Engineer: The target is the bacterial cold shock-like protein CspA: MTTAQTGTVKWFNDSKGYGFIAPDGGGEDLFAHFREIQGDGFRSLAENARVQFDVTPGPRGPQASNIRAVQ

The starting binder is a nanobody, numbered sequentially along its chain: QVQLQESGGGLVQAGGSLRLSCAASGTTVEINQMGWYRQAPGKERELVAGIVSDGDTEYADSVKGRFTISRDNAKNTVYLQMNSLKPEDTAVYYCAVLVPIRPGSYRSKQYWGQGTQVTVSS

The predicted pose of the binder on its target:
């Protein structure tokens, strides 16, 4: 069962299309790929933005998926 | 000064194909996130396809398997190959680029082309 989590964007490189999210509950930063960003706009995350996401398996361990702004 | 010029739009029957081009100047398509977006009448602009500097791509679910984004770095141009077109693909298609606000910055400014109309008749 996947539980939605929240966190803060540490950094995101728009040109390369990836960055990292610090989860609120602590632990390692989560990889964030531009494919996982939801919405109709640019696939970009602002530094320090508050986001909601699922934690899913990835090639480098757990990563953020289904990334969207916290309401 | 960054400029983007779309071309290749037009009227086509359902099931047909079109290839859109986006010629860039004032920036390099190889090193930046580029994308195709579309806006149908009465709807919000939506991402269709994107490509980042290392060549990774993304597509809207509605176009996966039918559309392909690619780039020609020598011509500084990005393409959208649109196959198996449907009436619901009718929209103005825009090319966009995210350009770092200064060398080495992760933050970018967004630039848009003027758009090219694609009309798919049934």
């Amino acid at each position: 069962m996947t539980t939605a989590q929240t966190g803060t964007v540490k950094w995101f490189n728009d040109s390369k299309g990836y960055g990292f999210i610090a989860p609120d509950g602590g632990g390692e930063d989560l990889f964030a790929h531009f494919r996982e960003i939801q919405g109709d706009g640019f696939r970009s995350l602002a530094e320090n933005a508050r986001v909601q996401f699922d934690v899913t398996p990835g090639p480098r361990g757990p990563q953020a998926s289904n990334i969207r702004a916290v309401q | 000064q960054v400029q983007l010029q779309e071309s290749g739009g037009g009227l086509v029957q359902a099931g047909g194909s079109l290839r859109l081009s986006c010629a860039a100047s004032g920036t390099t398509v190889e090193i930046n996130q580029m994308g195709w977006y579309r806006q149908a009448p009465g709807k919000e602009r939506e991402l269709v396809a994107g490509i980042v500097s290392d060549g990774d791509t993304e597509y809207a679910d509605s176009v996966k398997g039918r559309f392909t984004i690619s780039r020609d770095n020598a011509k500084n141009t990005v393409y959208l190959q649109m196959n198996s077109l449907k009436p619901e693909d009718t929209a103005v298609y825009y090319c966009a680029v995210l350009v770092p606000i200064r060398p080495g910055s992760y933050r970018s400014k967004q630039y848009w082309g003027q758009g090219t109309q694609v009309t798919v008749s049934s």

Where does it sit?

Analyst: Against the target's Trp11 to Gly17, His33 to Arg35, and the loop around Phe42 and Arg43, using all three CDRs and some framework. All structures and binding outcomes here are computed predictions, not measurements.

Engineer: The start is our working design, and each trial modifies the best binder so far. Summarise the binding consequence of Pro100Phe.

Analyst: Reduced binding is predicted. Pro100, in CDR3, only grazes target Ser15. The variant has no reliable pose, so its contacts are unknown, but proline's rigidity may help shape the loop.

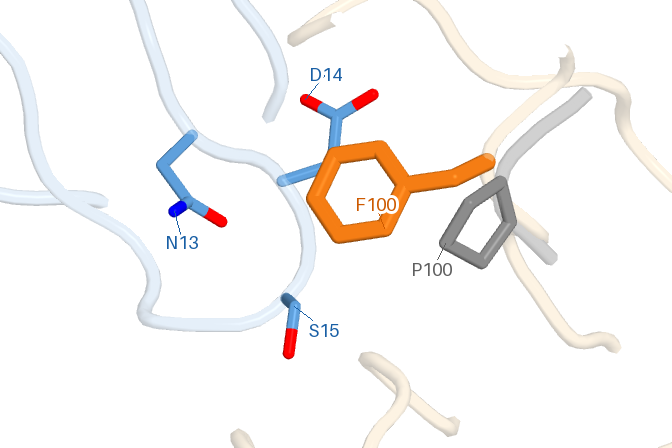
Pro100Phe near target Asn13, Asp14 and Ser15, with the old side chain gray, the new orange and target residues blue. Only one of the repeated predictions is pictured each time, with dashes for its possible hydrogen bonds; the text counts only contacts that most of the models share.

Engineer: With Thr57Trp and Tyr106Trp, would the binder hold on more firmly?

Analyst: No, less firmly, by prediction. The backbone of CDR2's Thr57 hydrogen-bonds to target Arg35, while CDR3's Tyr106 rests against target Trp11, Phe12 and Asn13. No clear pose emerges; either bulky tryptophan could be responsible.

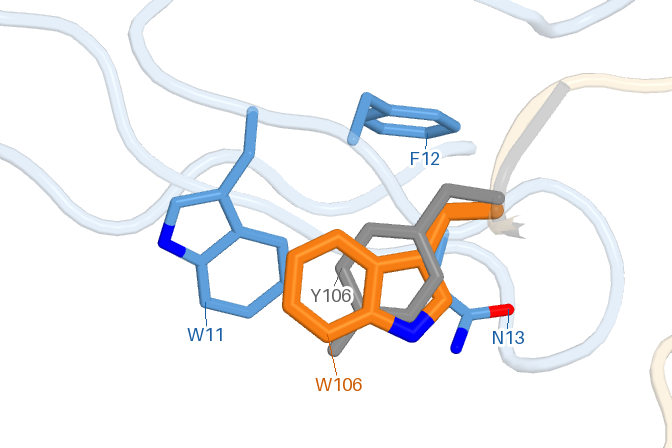
Tyr106Trp beside target Trp11, Phe12 and Asn13.

Engineer: Explain what Gln33Asn with Tyr106Arg does.

Analyst: It impairs predicted binding. Gln33, in CDR1, hydrogen-bonds to the backbone of target Asp14 and Arg43. Asparagine may fall short of them, and arginine removes the ring facing target Trp11 and Phe12. The variant's placement is too uncertain to check either idea.

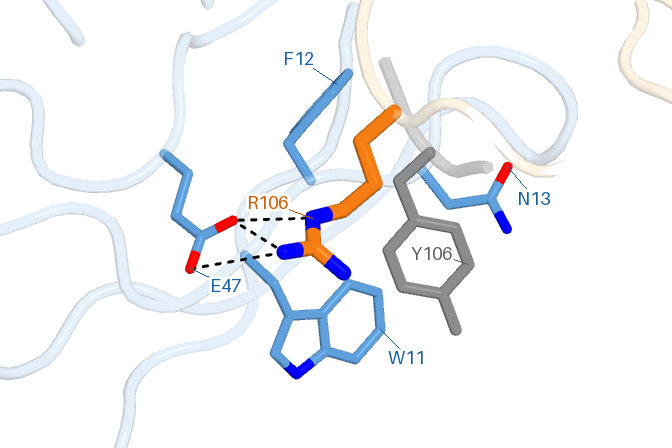
Tyr106Arg with target Trp11, Phe12, Asn13 and Glu47.

Engineer: State whether Val52Thr with Leu98Val is favourable.

Analyst: Strongly unfavourable in the prediction, with no dependable pose. CDR2's Val52 lies against target Lys16, Gly17 and Phe34, and CDR3's Leu98 against target Asp14 and Phe42. One substitution adds polarity and the other shortens a hydrophobic side chain; this trial cannot separate them.

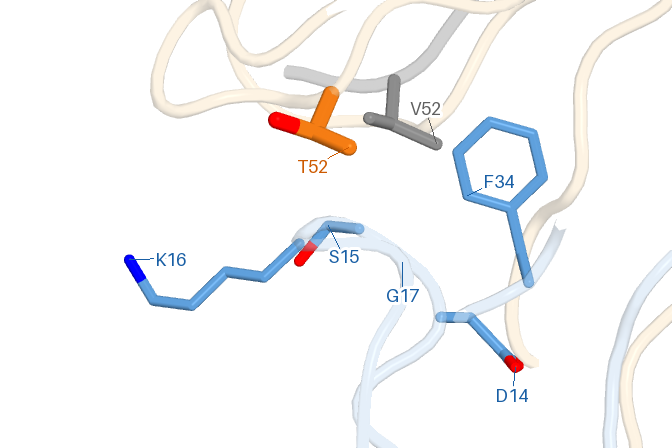
Val52Thr among target Asp14 to Gly17 and Phe34.

Engineer: Would Arg107His and Ser108Lys tighten or loosen the grip?

Analyst: They are expected to loosen it greatly. In CDR3, Arg107 just brushes target Asp14, whereas Ser108 nestles against it, hydrogen-bonding through backbone and side chain. Lysine complements aspartate's charge but may be too long here. The modelled pose is uncertain.

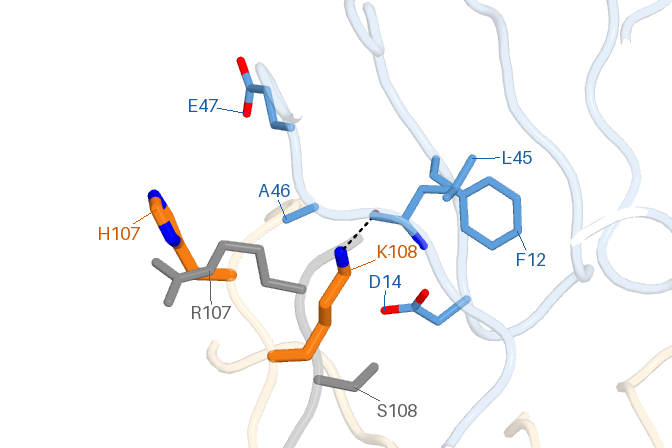
Arg107His and Ser108Lys near target Phe12, Asp14 and Glu47.

Engineer: What is the consequence of Glu30Lys with Gln33Arg?

Analyst: Greatly enhanced predicted binding, so both enter the working design. CDR1 position 30 makes no steady contact either way. Arg33 keeps the hydrogen bonds to the backbone of target Asp14 and Arg43 and adds packing against target Phe42, plausibly because arginine's long, flat-ended side chain suits aromatic rings.

In the binder's framework, Tyr37 and Leu47 gain contact with target Gly41, Tyr37 hydrogen-bonds to target Phe42's backbone, and Glu46 leaves the like-charged target Asp40. Binder Ile31 loses its hydrogen bond to target Ser15. Neither substitution can take sole credit from this trial.

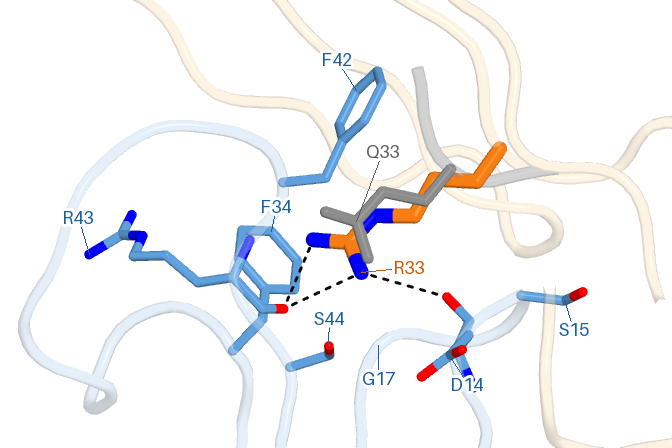
Gln33Arg among target Asp14, Ser15, Phe34, Phe42 and Arg43.

Engineer: Would Ala96Gly make the hold firmer?

Analyst: No, the predicted hold is far weaker, and the pose unresolved. Ala96, at the base of CDR3, touches target Phe42. Glycine removes that methyl group and frees the backbone, either of which could unsettle the site.

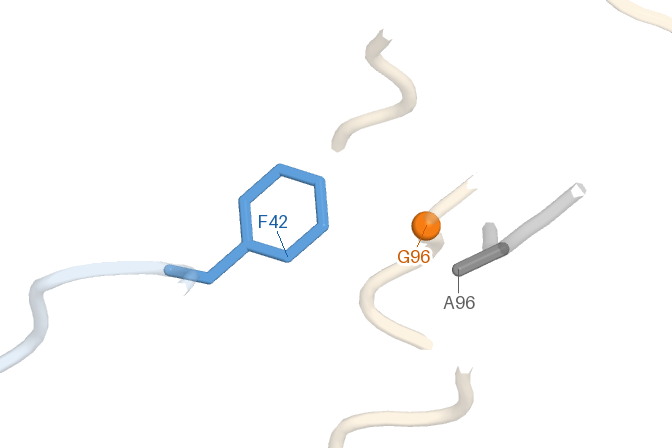
Ala96Gly beside target Phe42.

Engineer: What do Asp54Leu and Tyr106Phe do?

Analyst: They severely impair modelled binding. Where CDR2's Asp54 has no steady contact, leucine touches target Lys16 and forms a backbone hydrogen bond with target Ser15. Phe106 keeps tyrosine's packing but loses the backbone hydrogen bond that Tyr106 makes to target Asp14 in the working design. Binder Arg33 and Ser108 also lose hydrogen bonds to Asp14, although Ser108 gains a different one. That rearrangement may outweigh the new contacts.

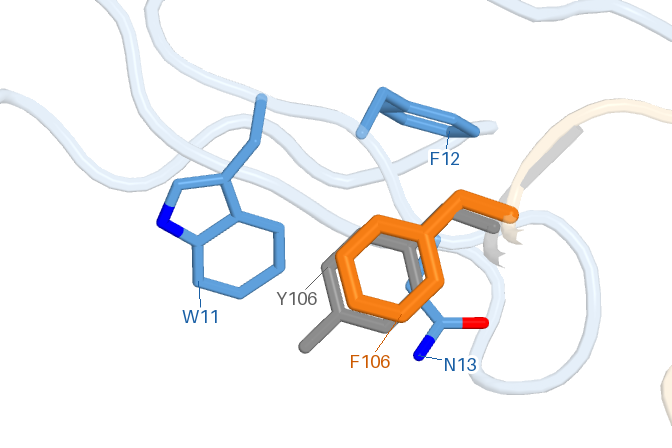
Tyr106Phe against target Trp11, Phe12 and Asn13.

Engineer: Is Ala96Gly with Tyr106Arg favourable or unfavourable?

Analyst: Highly unfavourable, as computed, and without a credible pose. It removes both the methyl against target Phe42 and the ring against target Trp11 and Phe12. Ala96Gly is very costly alone, so we learn little about arginine.

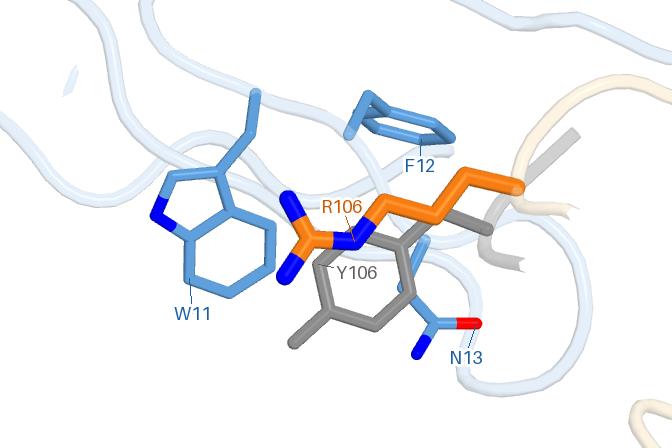
Tyr106Arg near target Trp11, Phe12 and Asn13.

Engineer: Would Asn32His and Arg33Ile tighten the grip or loosen it?

Analyst: Loosen it sharply, the prediction says. CDR1's Asn32 now only skims target Ser15, but Arg33 links target Asp14, Phe42 and Arg43. Isoleucine's side chain cannot hydrogen-bond, making it the likelier cause, though no trustworthy pose confirms that.

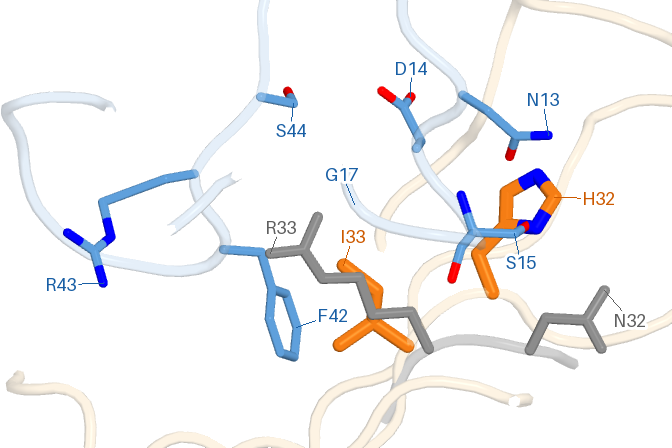
Asn32His and Arg33Ile, laid onto the earlier design's pose, near target Asp14, Ser15, Phe42 and Arg43.

Engineer: Summarise the effect of Val97Gly with Leu98Ile.

Analyst: Much reduced predicted binding, with no settled pose. Val97 scarcely meets target Phe42, while Leu98 packs against it. Glycine may slacken CDR3, and isoleucine's branch near the backbone may fit the ring less well.

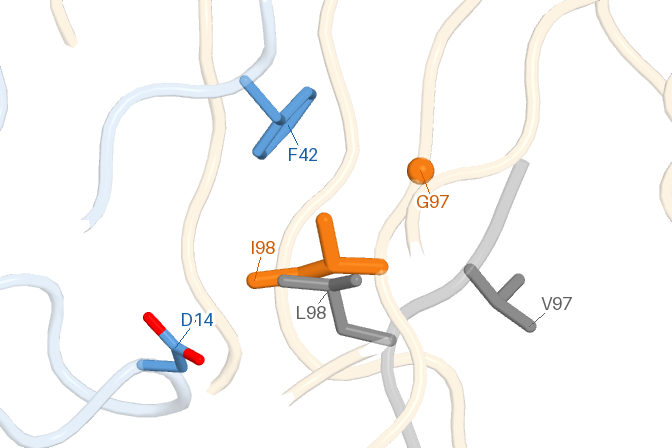
Val97Gly and Leu98Ile near target Asp14 and Phe42.

Engineer: With Thr57Leu, would the binder hold more firmly?

Analyst: No, far less firmly in the model, which cannot place the variant reliably. Thr57 bonds to target Arg35 through its backbone, which leucine also has, so the contacts don't explain this. Threonine may support the local shape of CDR2.

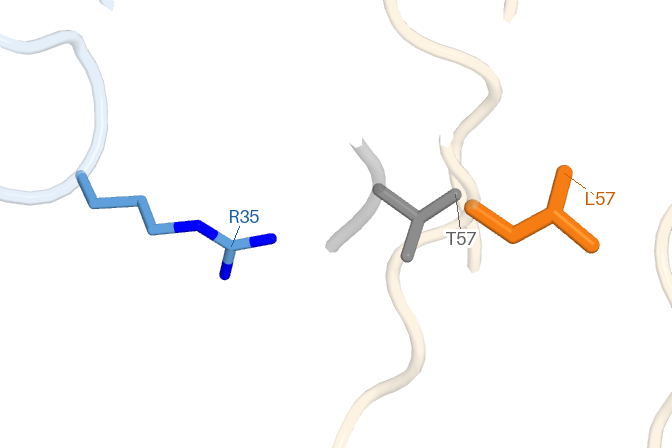
Thr57Leu beside target Arg35.

Engineer: Explain what Thr28Ser does.

Analyst: It enhances predicted binding and joins the working design. Neither residue at this CDR1 position contacts the target steadily, so the interface offers no direct explanation for the benefit of dropping a methyl group.

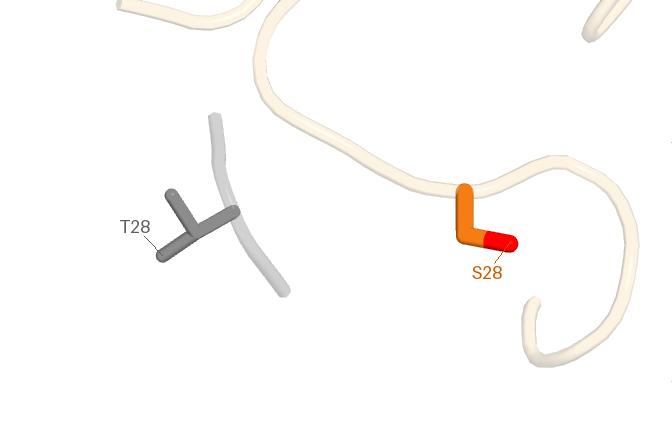
Thr28Ser, with the old binder laid onto the new pose and no target residue close enough to draw.

Engineer: State whether Met34Trp with Ser108Asn is favourable.

Analyst: It is predicted to be very unfavourable. Binder position 34, in CDR1, only grazes target Phe42 either way. Asn108 touches and hydrogen-bonds to target Asp14, but the backbone bonds to it from binder positions 106 and 108 disappear. Binder Arg33 and Leu98 gain packing on Asp14, while Arg33 loses the packing it has by now on target Ser15 and Phe34. Either larger side chain might be displacing its neighbours.

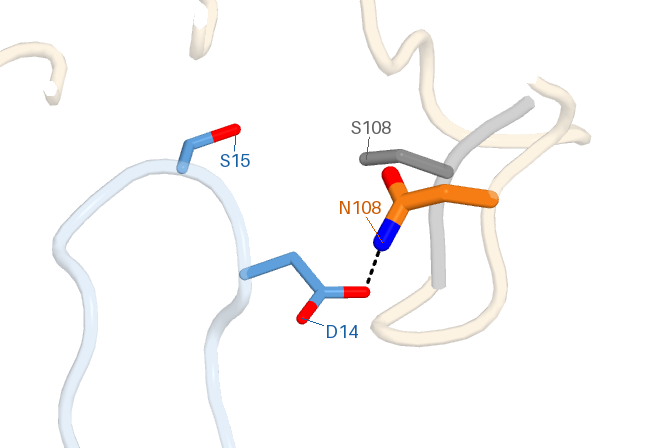
Ser108Asn beside target Asp14 and Ser15.

Engineer: Would Ala96Tyr and Tyr106Leu tighten or loosen the hold?

Analyst: Loosen it drastically, by prediction, leaving the pose in doubt. Tyrosine may overfill alanine's place against target Phe42, and leucine lacks the flat ring that meets target Trp11, Phe12 and Asn13.

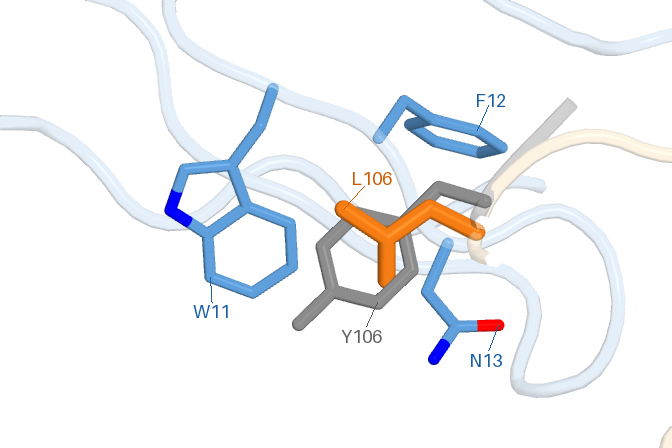
Tyr106Leu beside target Trp11, Phe12 and Asn13.

Engineer: What is the consequence of reverting position 33 alone, Arg33Gln?

Analyst: Greatly reduced predicted binding. Glutamine hydrogen-bonds to the backbone of target Asp14 and Arg43 but lacks arginine's packing against target Ser15, Phe34 and Phe42. Binder Tyr37 and Leu47 lose target Gly41, Tyr37 loses its hydrogen bond to target Phe42, and binder Glu44 approaches the like-charged target Asp40. Hydrogen bonds regained from binder Ile31 and Asn32 to target Ser15 don't compensate. With Lys30 still present, this isolates Arg33 as important, probably for seating the target's Phe42 loop.

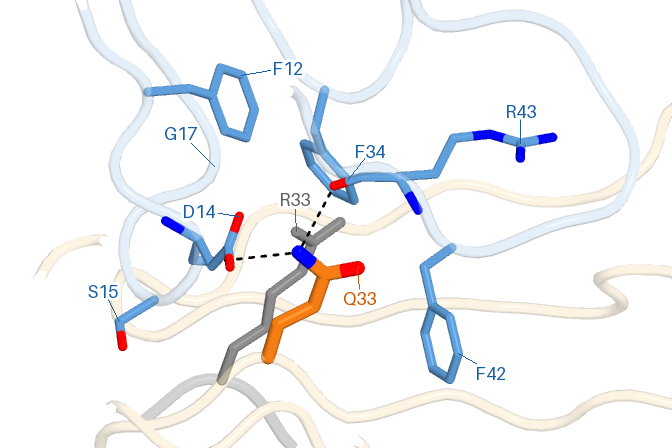
Arg33Gln among target Asp14, Ser15, Phe34, Phe42 and Arg43.

Engineer: Would Ala96Leu with Pro100Thr give a firmer hold?

Analyst: No, a much weaker one is predicted. Leu96 still meets target Phe42, and Thr100, like proline, only brushes target Ser15. Binder Ser108 gains a hydrogen bond to target Asp14, but binder Tyr37 and Gln110 lose their packing against Phe42. Leucine may push the ring away from them, though losing proline could also matter.

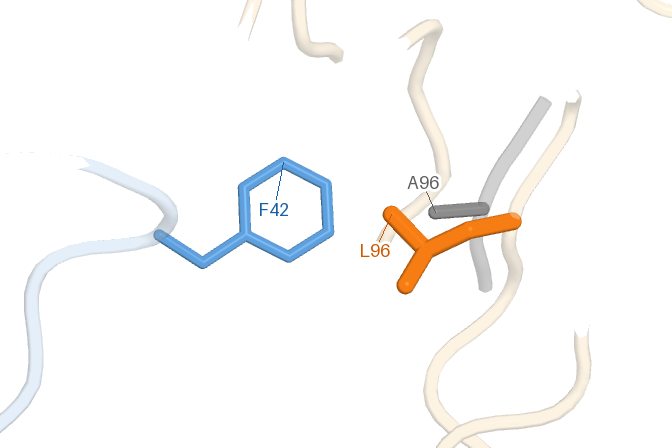
Ala96Leu against target Phe42.

Engineer: Explain what Ile31Ser with Val52Thr does.

Analyst: It enhances predicted binding, and the working design takes both. Ser31, like isoleucine, hardly touches target Ser15. Thr52 has valine's shape and keeps its packing against target Lys16 and Phe34. The gain appears nearby, where binder Asp54 now lies against Lys16 and forms a salt bridge. Either substitution might enable that. Threonine is evidently acceptable here, which casts suspicion on Leu98Val in the earlier pairing, although the background differs.

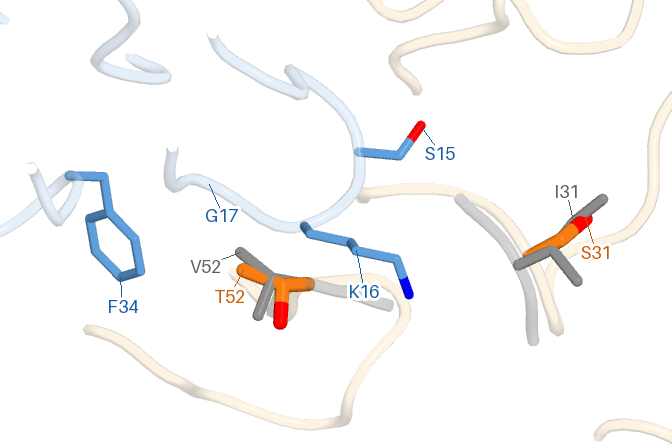
Ile31Ser and Val52Thr near target Ser15, Lys16, Gly17 and Phe34.

Engineer: Is Thr52Pro favourable or unfavourable?

Analyst: Strongly unfavourable in the prediction, with no convincing pose. Thr52 sits against target Lys16 and Phe34. Proline restricts the backbone and may distort CDR2, where neighbouring Ser53 hydrogen-bonds to target Ser15.

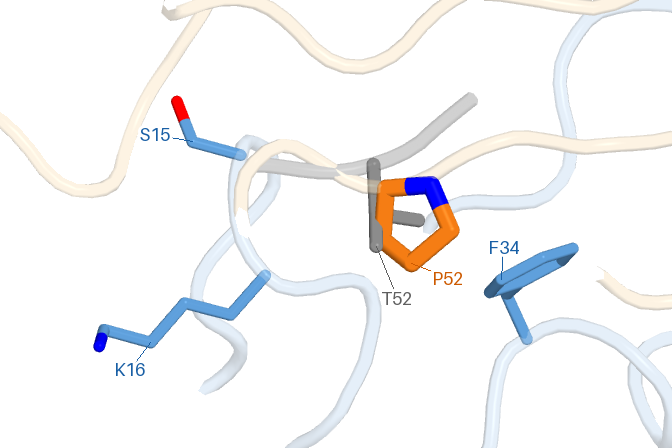
Thr52Pro near target Ser15, Lys16 and Phe34.

Engineer: Which design is best overall?

Analyst: The one carrying Thr28Ser, Glu30Lys, Ile31Ser, Gln33Arg and Val52Thr. It is predicted to bind far better than the start, with a confidently modelled interface: QVQLQESGGGLVQAGGSLRLSCAASGTSVKSNRMGWYRQAPGKERELVAGITSDGDTEYADSVKGRFTISRDNAKNTVYLQMNSLKPEDTAVYYCAVLVPIRPGSYRSKQYWGQGTQVTVSS

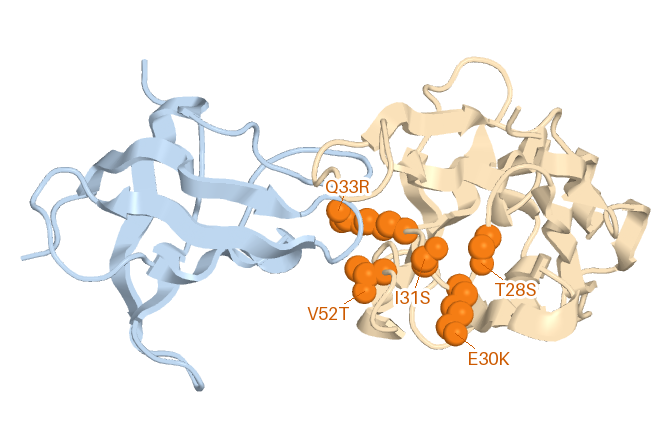
The final complex, with the target pale blue, the binder pale orange and side chains that differ from the start as orange spheres.

Engineer: What does this target want from a binder?

Analyst: The predictions favour a close fit around target Phe42, built from binder Arg33, Tyr37, Leu47, Ala96, Leu98 and Gln110. Arginine at 33 has the clearest support, combining aromatic packing with hydrogen bonds to the target backbone. Position 96 appears to need alanine's small methyl, and 98 a leucine.

They also favour binder Tyr106 against target Trp11 and Phe12, and a small Ser108 at target Asp14, although those positions change only in paired substitutions. In CDR2, a compact, branched residue at 52 meets target Lys16 and Phe34, Ser53 bonds to target Ser15, and Thr57 to target Arg35. Binder Asp54, Asp56 and Glu58 pair with the target's Lys16, Arg35 and Arg43, respectively.

The predictions argue against glycine or bulk at the base of CDR3, proline at 52, large hydrophobic residues at 57, replacing Pro100, and disturbing the backbone hydrogen bonds to target Asp14.